# Designing a minibinder against a Pantoea exonuclease

The target is a 3'-5' exonuclease from Pantoea, or possibly one domain of it.

Target sequence: MINQRNHIMIRVTALDSRPSAAIAAIAAVAFNPETGAIADQMYCPVDIESSQREGGTIGASAFKYWLRQSAESRSELLSDVSLELREALARLNLFVLRQGEFSNCPVWFKNLDNDAPIIYSAMAAAGIAPAWQYAHAHRASTLLEFIPVVVHGGCITICDRTSQNLLNDALHQSQLITSAWRALSAMSAAYLRSVPDHLVSVERP

Starting binder: MKTPEEKFVEVMDFAFEMAKLMSKREKKEAIKKYQEMLAKLSPEEDAELQRLIDQYEEQKPGSGKLNDSQMDFFLSIFEN

Predicted structure:
């Protein structure tokens, strides 16, 4: 168990499938997977042109995807308060630092082969180091593949501010991780109670 | 001779060059027409289009930098 009480779930809206993707929005949720408490959240729309200026790419698949979205879904990217990419990344780092010790904060991505490399590529292009250690980055989909859970009552109720669909997905992922974390902890405890005394020898990771 | 993937990208690039000559109203009409065309694709046609996009982007790292005209058209997708 990492020493941090809060974990951070990070999601991005990316405009390409490649790691060089331009970022259009960043969402993060700070949560305690042992209690399920949501400690804090952020949603930061990003100026798309600034993302491209910092090296971001916009793929043909982004055109296809967004042309198909409803006006309501597209409104997530319409914002008069969009930030420059560098400022948005700095705010993400500050959000992480507020949750505890810099190097010990566990960070989750939905998949390590999408959002994570995109965030890392954008940070590298902007000359900003992540506020978390790579070793503390985790893939939510891996945990959920082995510990499939259903959050009670189904999905998180979507907030009336539907322009923050990315944030709602980050909240949903945090609850799925919480449920799987608790289930894993319970299974581990039950296993240890079931081991015969003469076989008790715990191999540490 | 160009691959089907290269032809797809060229068609998209040409369409975006015309955007700089369009009024705001004309861009909305063009976007609506493209939305209707995409909505009419069969699942097989849609999967083939997606395969072509994925293959092209995988093989050409560094592509996807939009010029001013292309960026203007892309951003207009998010306007009402």
């Amino acid at each position: 168990m990492i020493n941090q009480r809060n974990h951070i779930m990070i999601r991005v809206t990316a405009l390409d499938s490649r790691p060089s993707a331009a970022i259009a929005a960043i969402a993060a949720v700070a949560f305690n997977p042992e209690t399920g408490a949501i400690a804090d959240q952020m949603y930061c729309p990003v100026d798309i042109e600034s993302s491209q200026r910092e090296g971001g790419t916009i793929g043909a698949s982004a055109f296809k995807y967004w042309l198909r979205q409803s006006a309501e879904s597209r409104s997530e990217l319409l914002s008069d308060v969009s930030l420059e990419l560098r400022e948005a990344l700095a705010r993400l780092n500050l959000f992480v630092l507020r949750q505890g010790e810099f190097s010990n904060c566990p960070v989750w991505f939905k998949n390590l082969d999408n959002d994570a490399p995109i965030i890392y590529s954008a940070m590298a292009a902007a000359g900003i180091a992540p506020a978390w250690q790579y070793a503390h980055a985790h893939r939510a989909s891996t945990l959920l593949e082995f510990i499939p859970v259903v959050v009670h009552g189904g999905c998180i109720t979507i907030c009336d501010r539907t322009s923050q669909n990315l944030l709602n997905d980050a909240l949903h992922q945090s609850q799925l991780i919480t449920s799987a974390w608790r289930a894993l902890s319970a299974m581990s405890a039950a296993y240890l109670r079931s081991v015969p005394d003469h076989l008790v020898s715990v191999e540490r990771p | 001779m160009k691959t089907p993937e290269e032809k797809f990208v060229e068609v998209m690039d040409f369409a975006f060059e015309m955007a700089k000559l369009m009024s705001k109203r004309e861009k909305k009409e063009a976007i609506k027409k493209y939305q209707e065309m995409l909505a009419k694709l069969s699942p097989e046609e849609d999967a083939e289009l997606q395969r072509l996009i994925d293959q092209y982007e995988e093989q050409k790292p560094g592509s996807g930098k939009l010029n001013d005209s292309q960026m203007d058209f892309f951003l207009s997708i998010f306007e009402n």

Every structure and binding outcome here comes from computation rather than experiment.

## The third helix and its neighbours

What happens to predicted affinity with leucine in place of the binder's Tyr34, phenylalanine in place of Glu57 and arginine in place of Ser63?

It rises. Glu57, in the third helix, sits near the like-charged target Asp16; phenylalanine removes that clash and lies against target Ala60 and Phe63, plausibly the main benefit. Leu34 still touches target Leu67. Arg63 trades hydrogen bonds to target Arg18 for repulsion, but binder Glu58 gains a salt bridge there. This candidate becomes the parent sequence.

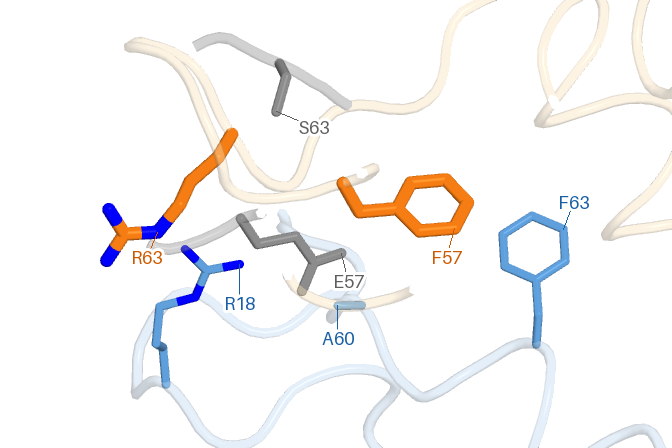
Phe57 and Arg63 near target Arg18, Ala60 and Phe63, with old side chains gray, new ones orange and target residues blue. In every panel, a dashed line is a polar contact in that particular model; a bond that most other predictions lack is treated as absent in the text.

True or false: would arginine in place of Lys40, glutamate in place of Asp46 and lysine in place of Leu75 favor predicted binding?

False; they strongly disfavor it, leaving no reliable pose. Lys40 has no steady contact, but Asp46 pairs with target Lys64 and Arg68, and Leu75 rests on target Ile48 and Glu49. Lengthening the acid or charging that hydrophobic contact may be responsible.

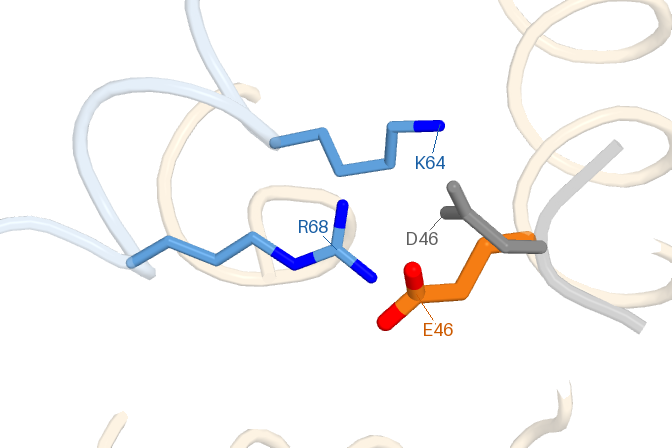
Glutamate in place of Asp46, overlaid on the parent's pose beside target Lys64 and Arg68.

Is a candidate with arginine in place of Lys20 and glutamate in place of both Gln55 and Gln59 predicted to be stronger, weaker or unchanged?

Stronger. None of these helical positions steadily touches the target before or after, so direct contacts don't explain it. Elsewhere, binder Phe8 and Met12 settle against target Phe63 while some other contacts lapse. This candidate becomes the parent sequence.

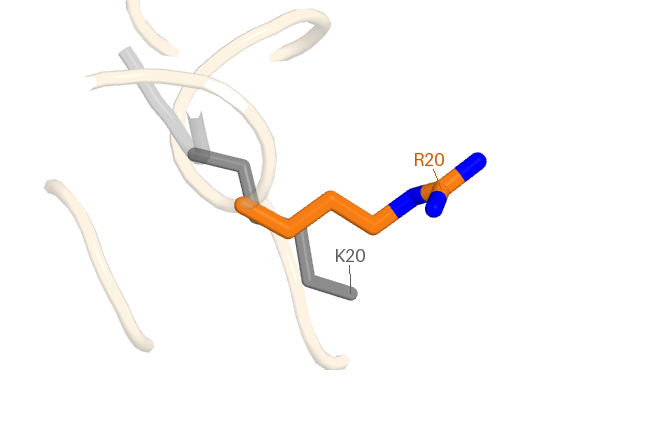
Arginine in place of Lys20, with no target residue near enough to draw.

## The fourth helix and the loop before it

Could you check whether tryptophan in place of Phe74, arginine in place of Leu75 and phenylalanine in place of Ile77 make a better predicted binder?

No, a far poorer one. Trp74 keeps target Leu15, Ile58 and Phe63 and adds Ile48, while Phe77 retains isoleucine's partners. Arg75 exchanges hydrophobic contact for salt bridges to target Asp47 and Glu49, and binder Phe73 leaves target Phe63. The contacts hardly explain so large a drop, though bulkier rings may fit less comfortably.

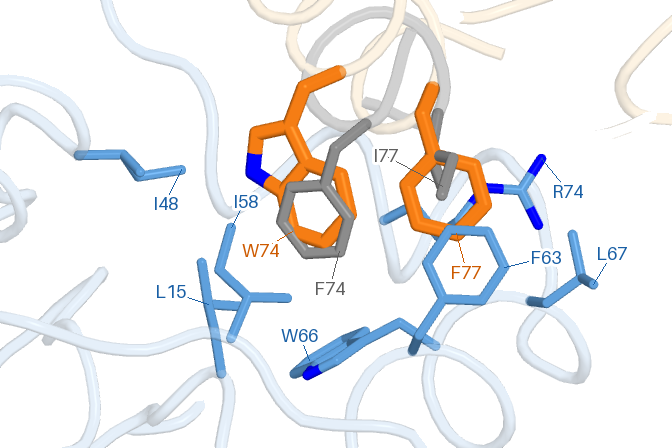
Trp74 and Phe77 among target Leu15, Ile48, Ile58, Phe63, Trp66, Leu67 and Arg74.

Should I prioritize aspartate in place of Gln50, methionine in place of Phe57 and aspartate in place of Arg63?

No; predicted binding falls. Asp50 replaces hydrogen bonds to target Ser61 and Lys64 with a salt bridge to the latter, and Asp63 forms none with target Arg18. Met57 only grazes target Ile58, whereas phenylalanine covers Ile58, Gly59, Ala60 and Phe63. That lost coverage is a likely cost.

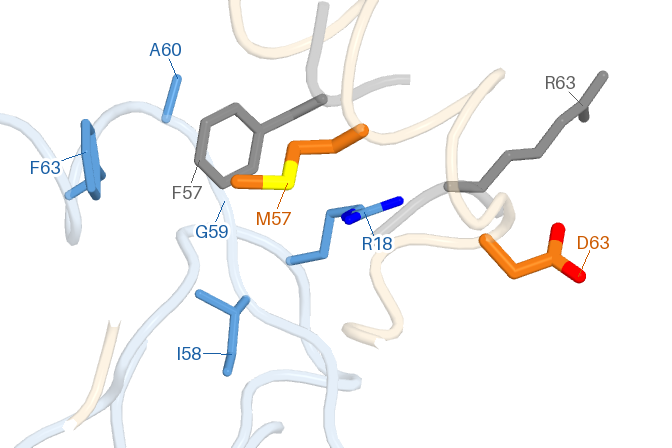
Met57 and Asp63 near target Arg18, Ile58, Gly59, Ala60 and Phe63.

Do alanine in place of Leu66, leucine in place of Met71 and aspartate in place of Phe73 help or hurt predicted binding?

They hurt badly, and no dependable complex emerges. In the parent sequence, Leu66 and Met71 share target Ile58, Met71 also reaches target Ile48, Glu49 and Gln52, and Phe73 meets target Phe63. Shorter or charged side chains probably leave this largely nonpolar surface poorly covered.

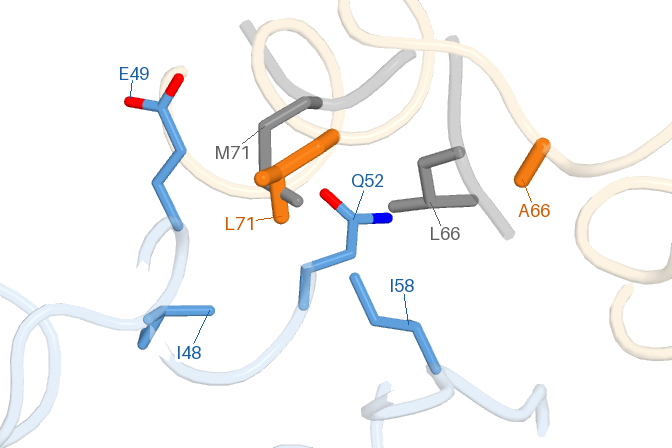
Leu71 and Ala66 with target Ile48, Glu49, Gln52 and Ile58.

What do leucine in place of Phe57, lysine in place of Arg63 and arginine in place of Ile77 do to predicted affinity?

They lower it sharply, and the pose becomes uncertain. Arg63 contributes little contact, but Phe57 loses its ring, and Arg77 brings charge to where isoleucine nestles against target Phe63, Trp66 and Leu67. Either could be costly.

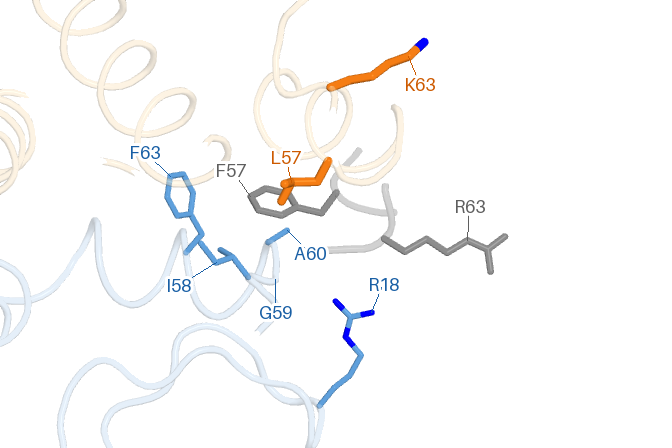
Leu57 and Lys63 with target Arg18, Ile58, Gly59, Ala60 and Phe63.

Is it true that methionine in place of Ile31, tryptophan in place of Gly64 and leucine in place of Lys65 would favor predicted binding?

No; they disfavor it greatly. Met31 touches target Leu67 more fully, but the loop loses hydrogen bonds. Trp64 lies against target Thr57 and Gly59 without glycine's backbone bond to target Ile58, and Leu65 drops lysine's bond to target Gly55. Added bulk apparently cannot replace these links.

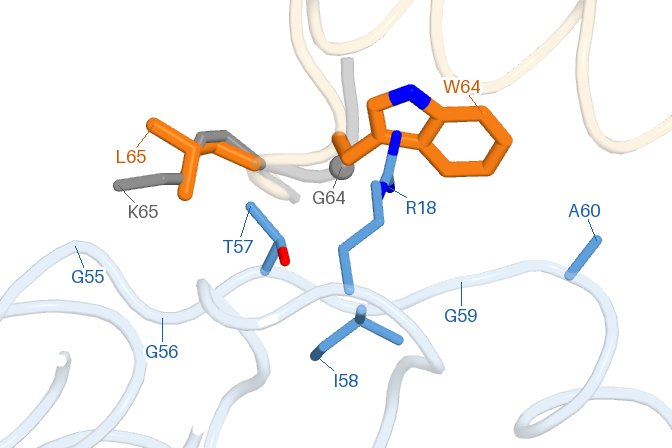
Trp64 and Leu65 beside target Arg18 and the stretch from Gly55 to Ala60.

## Across the helices and loops

Where do arginine in place of Leu49, phenylalanine in place of Leu75 and methionine in place of Asn80 belong: stronger, weaker or no change?

Much weaker, by prediction. The binder docks differently, with none of the new residues in steady contact. Leu49 and Asn80 only brush the target in the parent sequence, so disturbing Leu75's fit against target Ile48 is one plausible cause.

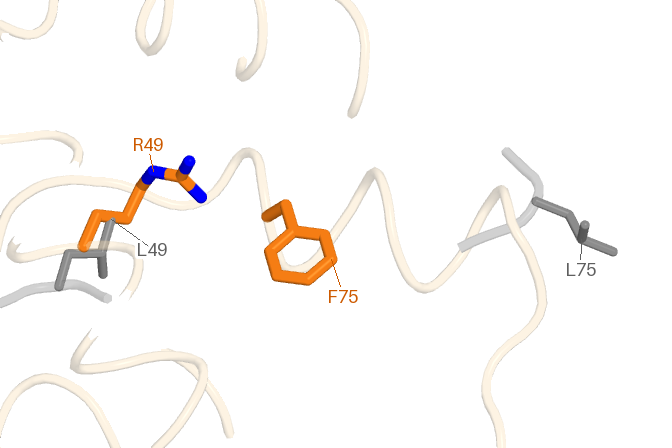
Phe75 and Arg49, with the parent overlaid on the new pose and no target residue within drawing range.

Would you check whether leucine in place of Asp46, glutamate in place of Gly64 and phenylalanine in place of Leu66 give a better binder?

No, it is predicted to be poorer. The pose changes and all three positions disengage. Asp46's salt bridges vanish, as do the backbone bonds from Gly64 to target Ile58 and from Leu66 to target Gln52, which may help position the binder.

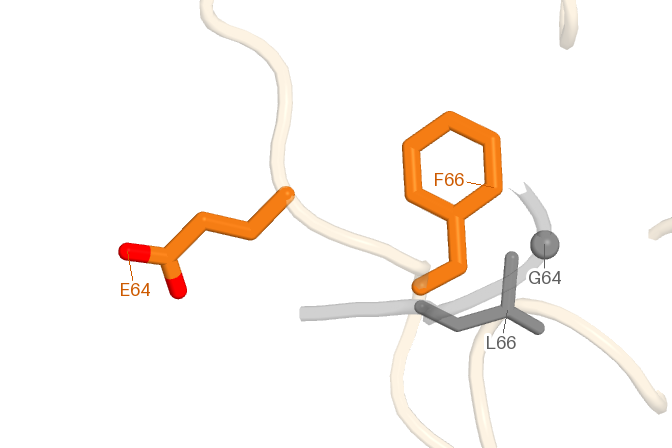
Glu64 and Phe66, with the parent overlaid on the new pose and no target residue close enough to show.

Do tryptophan in place of Gln50, glutamine in place of Ile53 and tyrosine in place of Leu66 deserve priority?

No; predicted binding falls steeply, without a trustworthy pose. Tryptophan is unlikely to reproduce Gln50's hydrogen bonds, glutamine makes Ile53's contact with target Ala60 and Lys64 more polar, and tyrosine may crowd target Ile58.

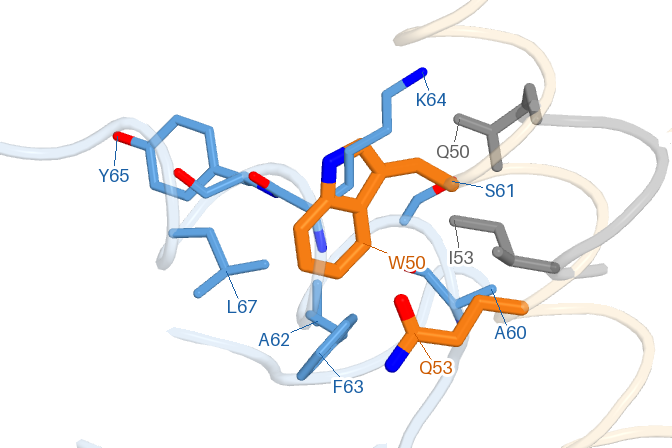
Trp50 and Gln53 overlaid on the parent's pose, near target Ala60 through Tyr65 and Leu67.

Are phenylalanine in place of Ile31, threonine in place of Leu66 and leucine in place of Phe78 predicted to help or hurt?

They hurt greatly, and the binder finds no convincing placement. Ile31 is peripheral, but Phe78 spans target Ile48, Trp66, Arg74, Leu77 and Leu78, a pocket leucine may underfill. Threonine also offers target Ile58 less hydrophobic surface than Leu66 does.

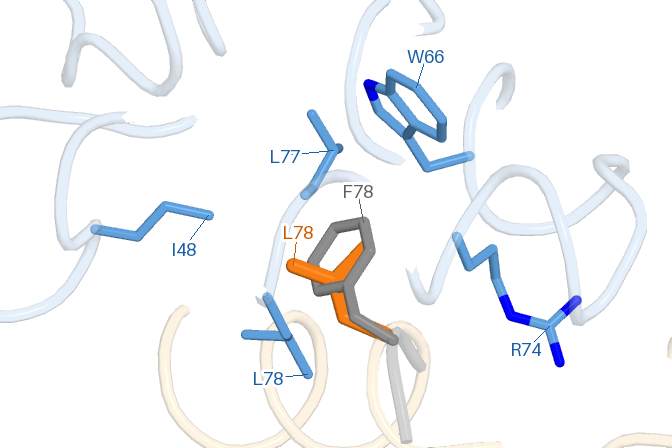
Leucine in place of Phe78, among target Ile48, Trp66, Arg74, Leu77 and Leu78.

How does predicted affinity respond to arginine in place of Leu38, glutamate in place of Asp46 and aspartate in place of Lys65?

It drops heavily, in a different pose where none of them holds a contact. Leu38, in the second helix, lies against target Lys64 and Arg68, which could repel arginine. Asp46's salt bridges and Lys65's hydrogen bond also disappear.

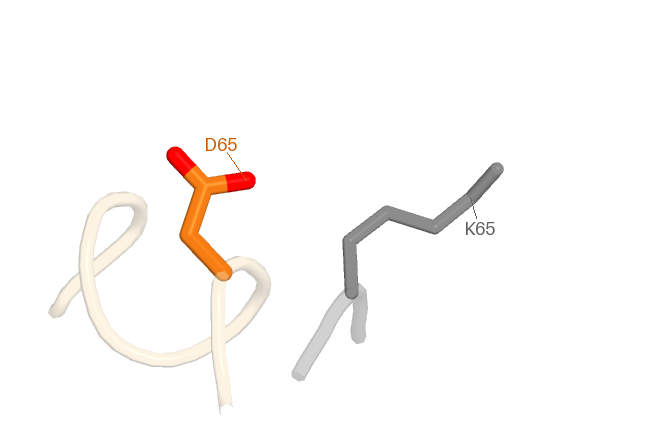
Aspartate in place of Lys65, with the parent overlaid on the new pose and no target residue near enough to draw.

True or false: would tyrosine in place of Ile53, glutamate in place of Met71 and histidine in place of Phe74 favor predicted binding?

False; it suffers greatly, and the pose is unresolved. Glu71 would put an acid beside target Glu49, His74 adds polarity against target Leu15, Ile58 and Phe63, and Tyr53 may be too bulky beside target Ala60.

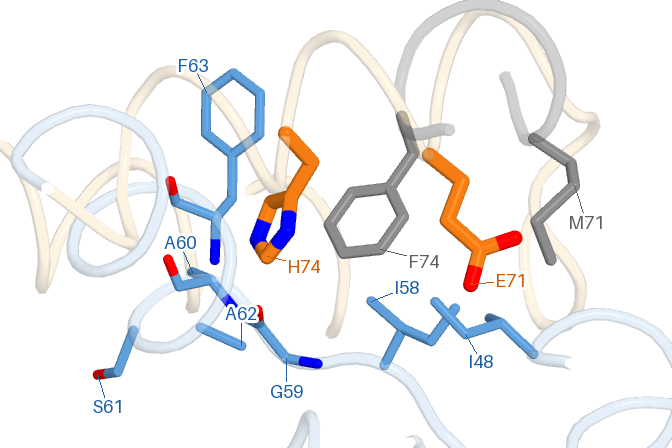
Glu71 and His74 overlaid on the parent's pose, near target Ile48 and Ile58 through Phe63.

Do glutamate in place of Leu38, asparagine in place of Gly64 and serine in place of Met71 make a stronger, weaker or unchanged binder?

A far weaker one is predicted, with no credible pose. Glu38 might complement target Lys64 and Arg68, but it sacrifices leucine's nonpolar contact. Asn64 may strain the loop, and serine lacks methionine's reach toward target Ile48 and Ile58.

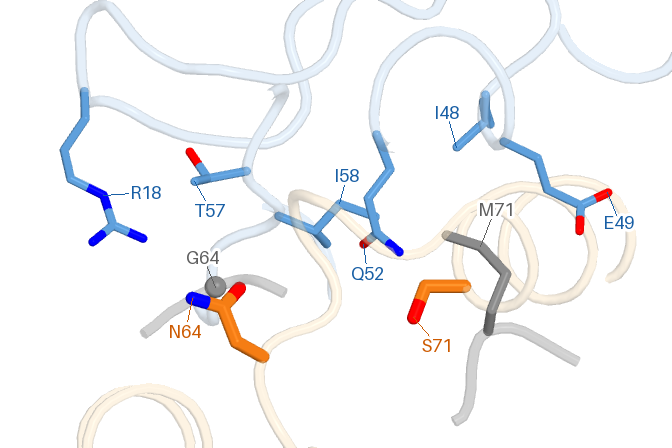
Ser71 and Asn64 overlaid on the parent's pose, near target Arg18, Ile48, Glu49, Gln52, Thr57 and Ile58.

## The whole interface

The best design overall is the third candidate, carrying Arg20, Leu34, Glu55, Phe57, Glu59 and Arg63. It is predicted to bind far better than the starting binder, with a confidently modelled interface.

Final binder: MKTPEEKFVEVMDFAFEMARLMSKREKKEAIKKLQEMLAKLSPEEDAELQRLIDEYFEEKPGRGKLNDSQMDFFLSIFEN

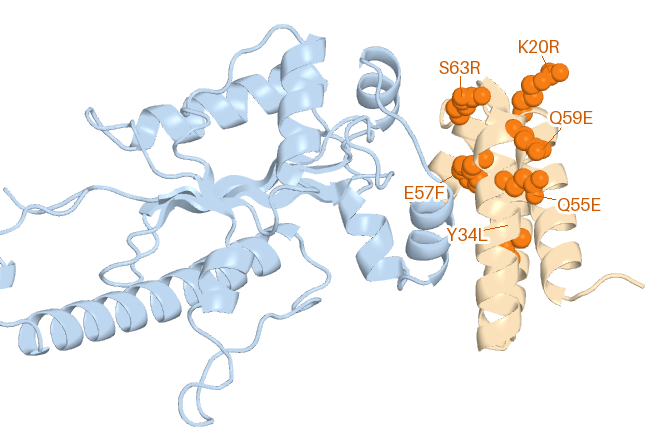
The final complex, with the target pale blue, the binder pale orange and side chains changed from the start as orange spheres.

What does this target want from a binder?

Swaps come in groups, so individual preferences are inferences. The predictions favor hydrophobic coverage of target Ile48, Ile58, Phe63, Trp66 and Leu67. On the binder, that means phenylalanine at 57, 73, 74 and 78, methionine at 71, and aliphatic side chains at Leu66, Leu75 and Ile77, supported by Phe8, Met12 and Phe16.

Around target Lys64, they favor keeping the binder's Leu38 and Ile53 for nonpolar contact, Asp46 for salt bridges and Gln50 for hydrogen bonding. In the loop, Gly64 and Lys65 preserve hydrogen bonds to the target's backbone.

They disfavor charging the hydrophobic positions, shrinking or enlarging those side chains, and replacing the loop glycine. A new salt bridge is no assurance of better predicted binding when nonpolar contact is given up alongside it.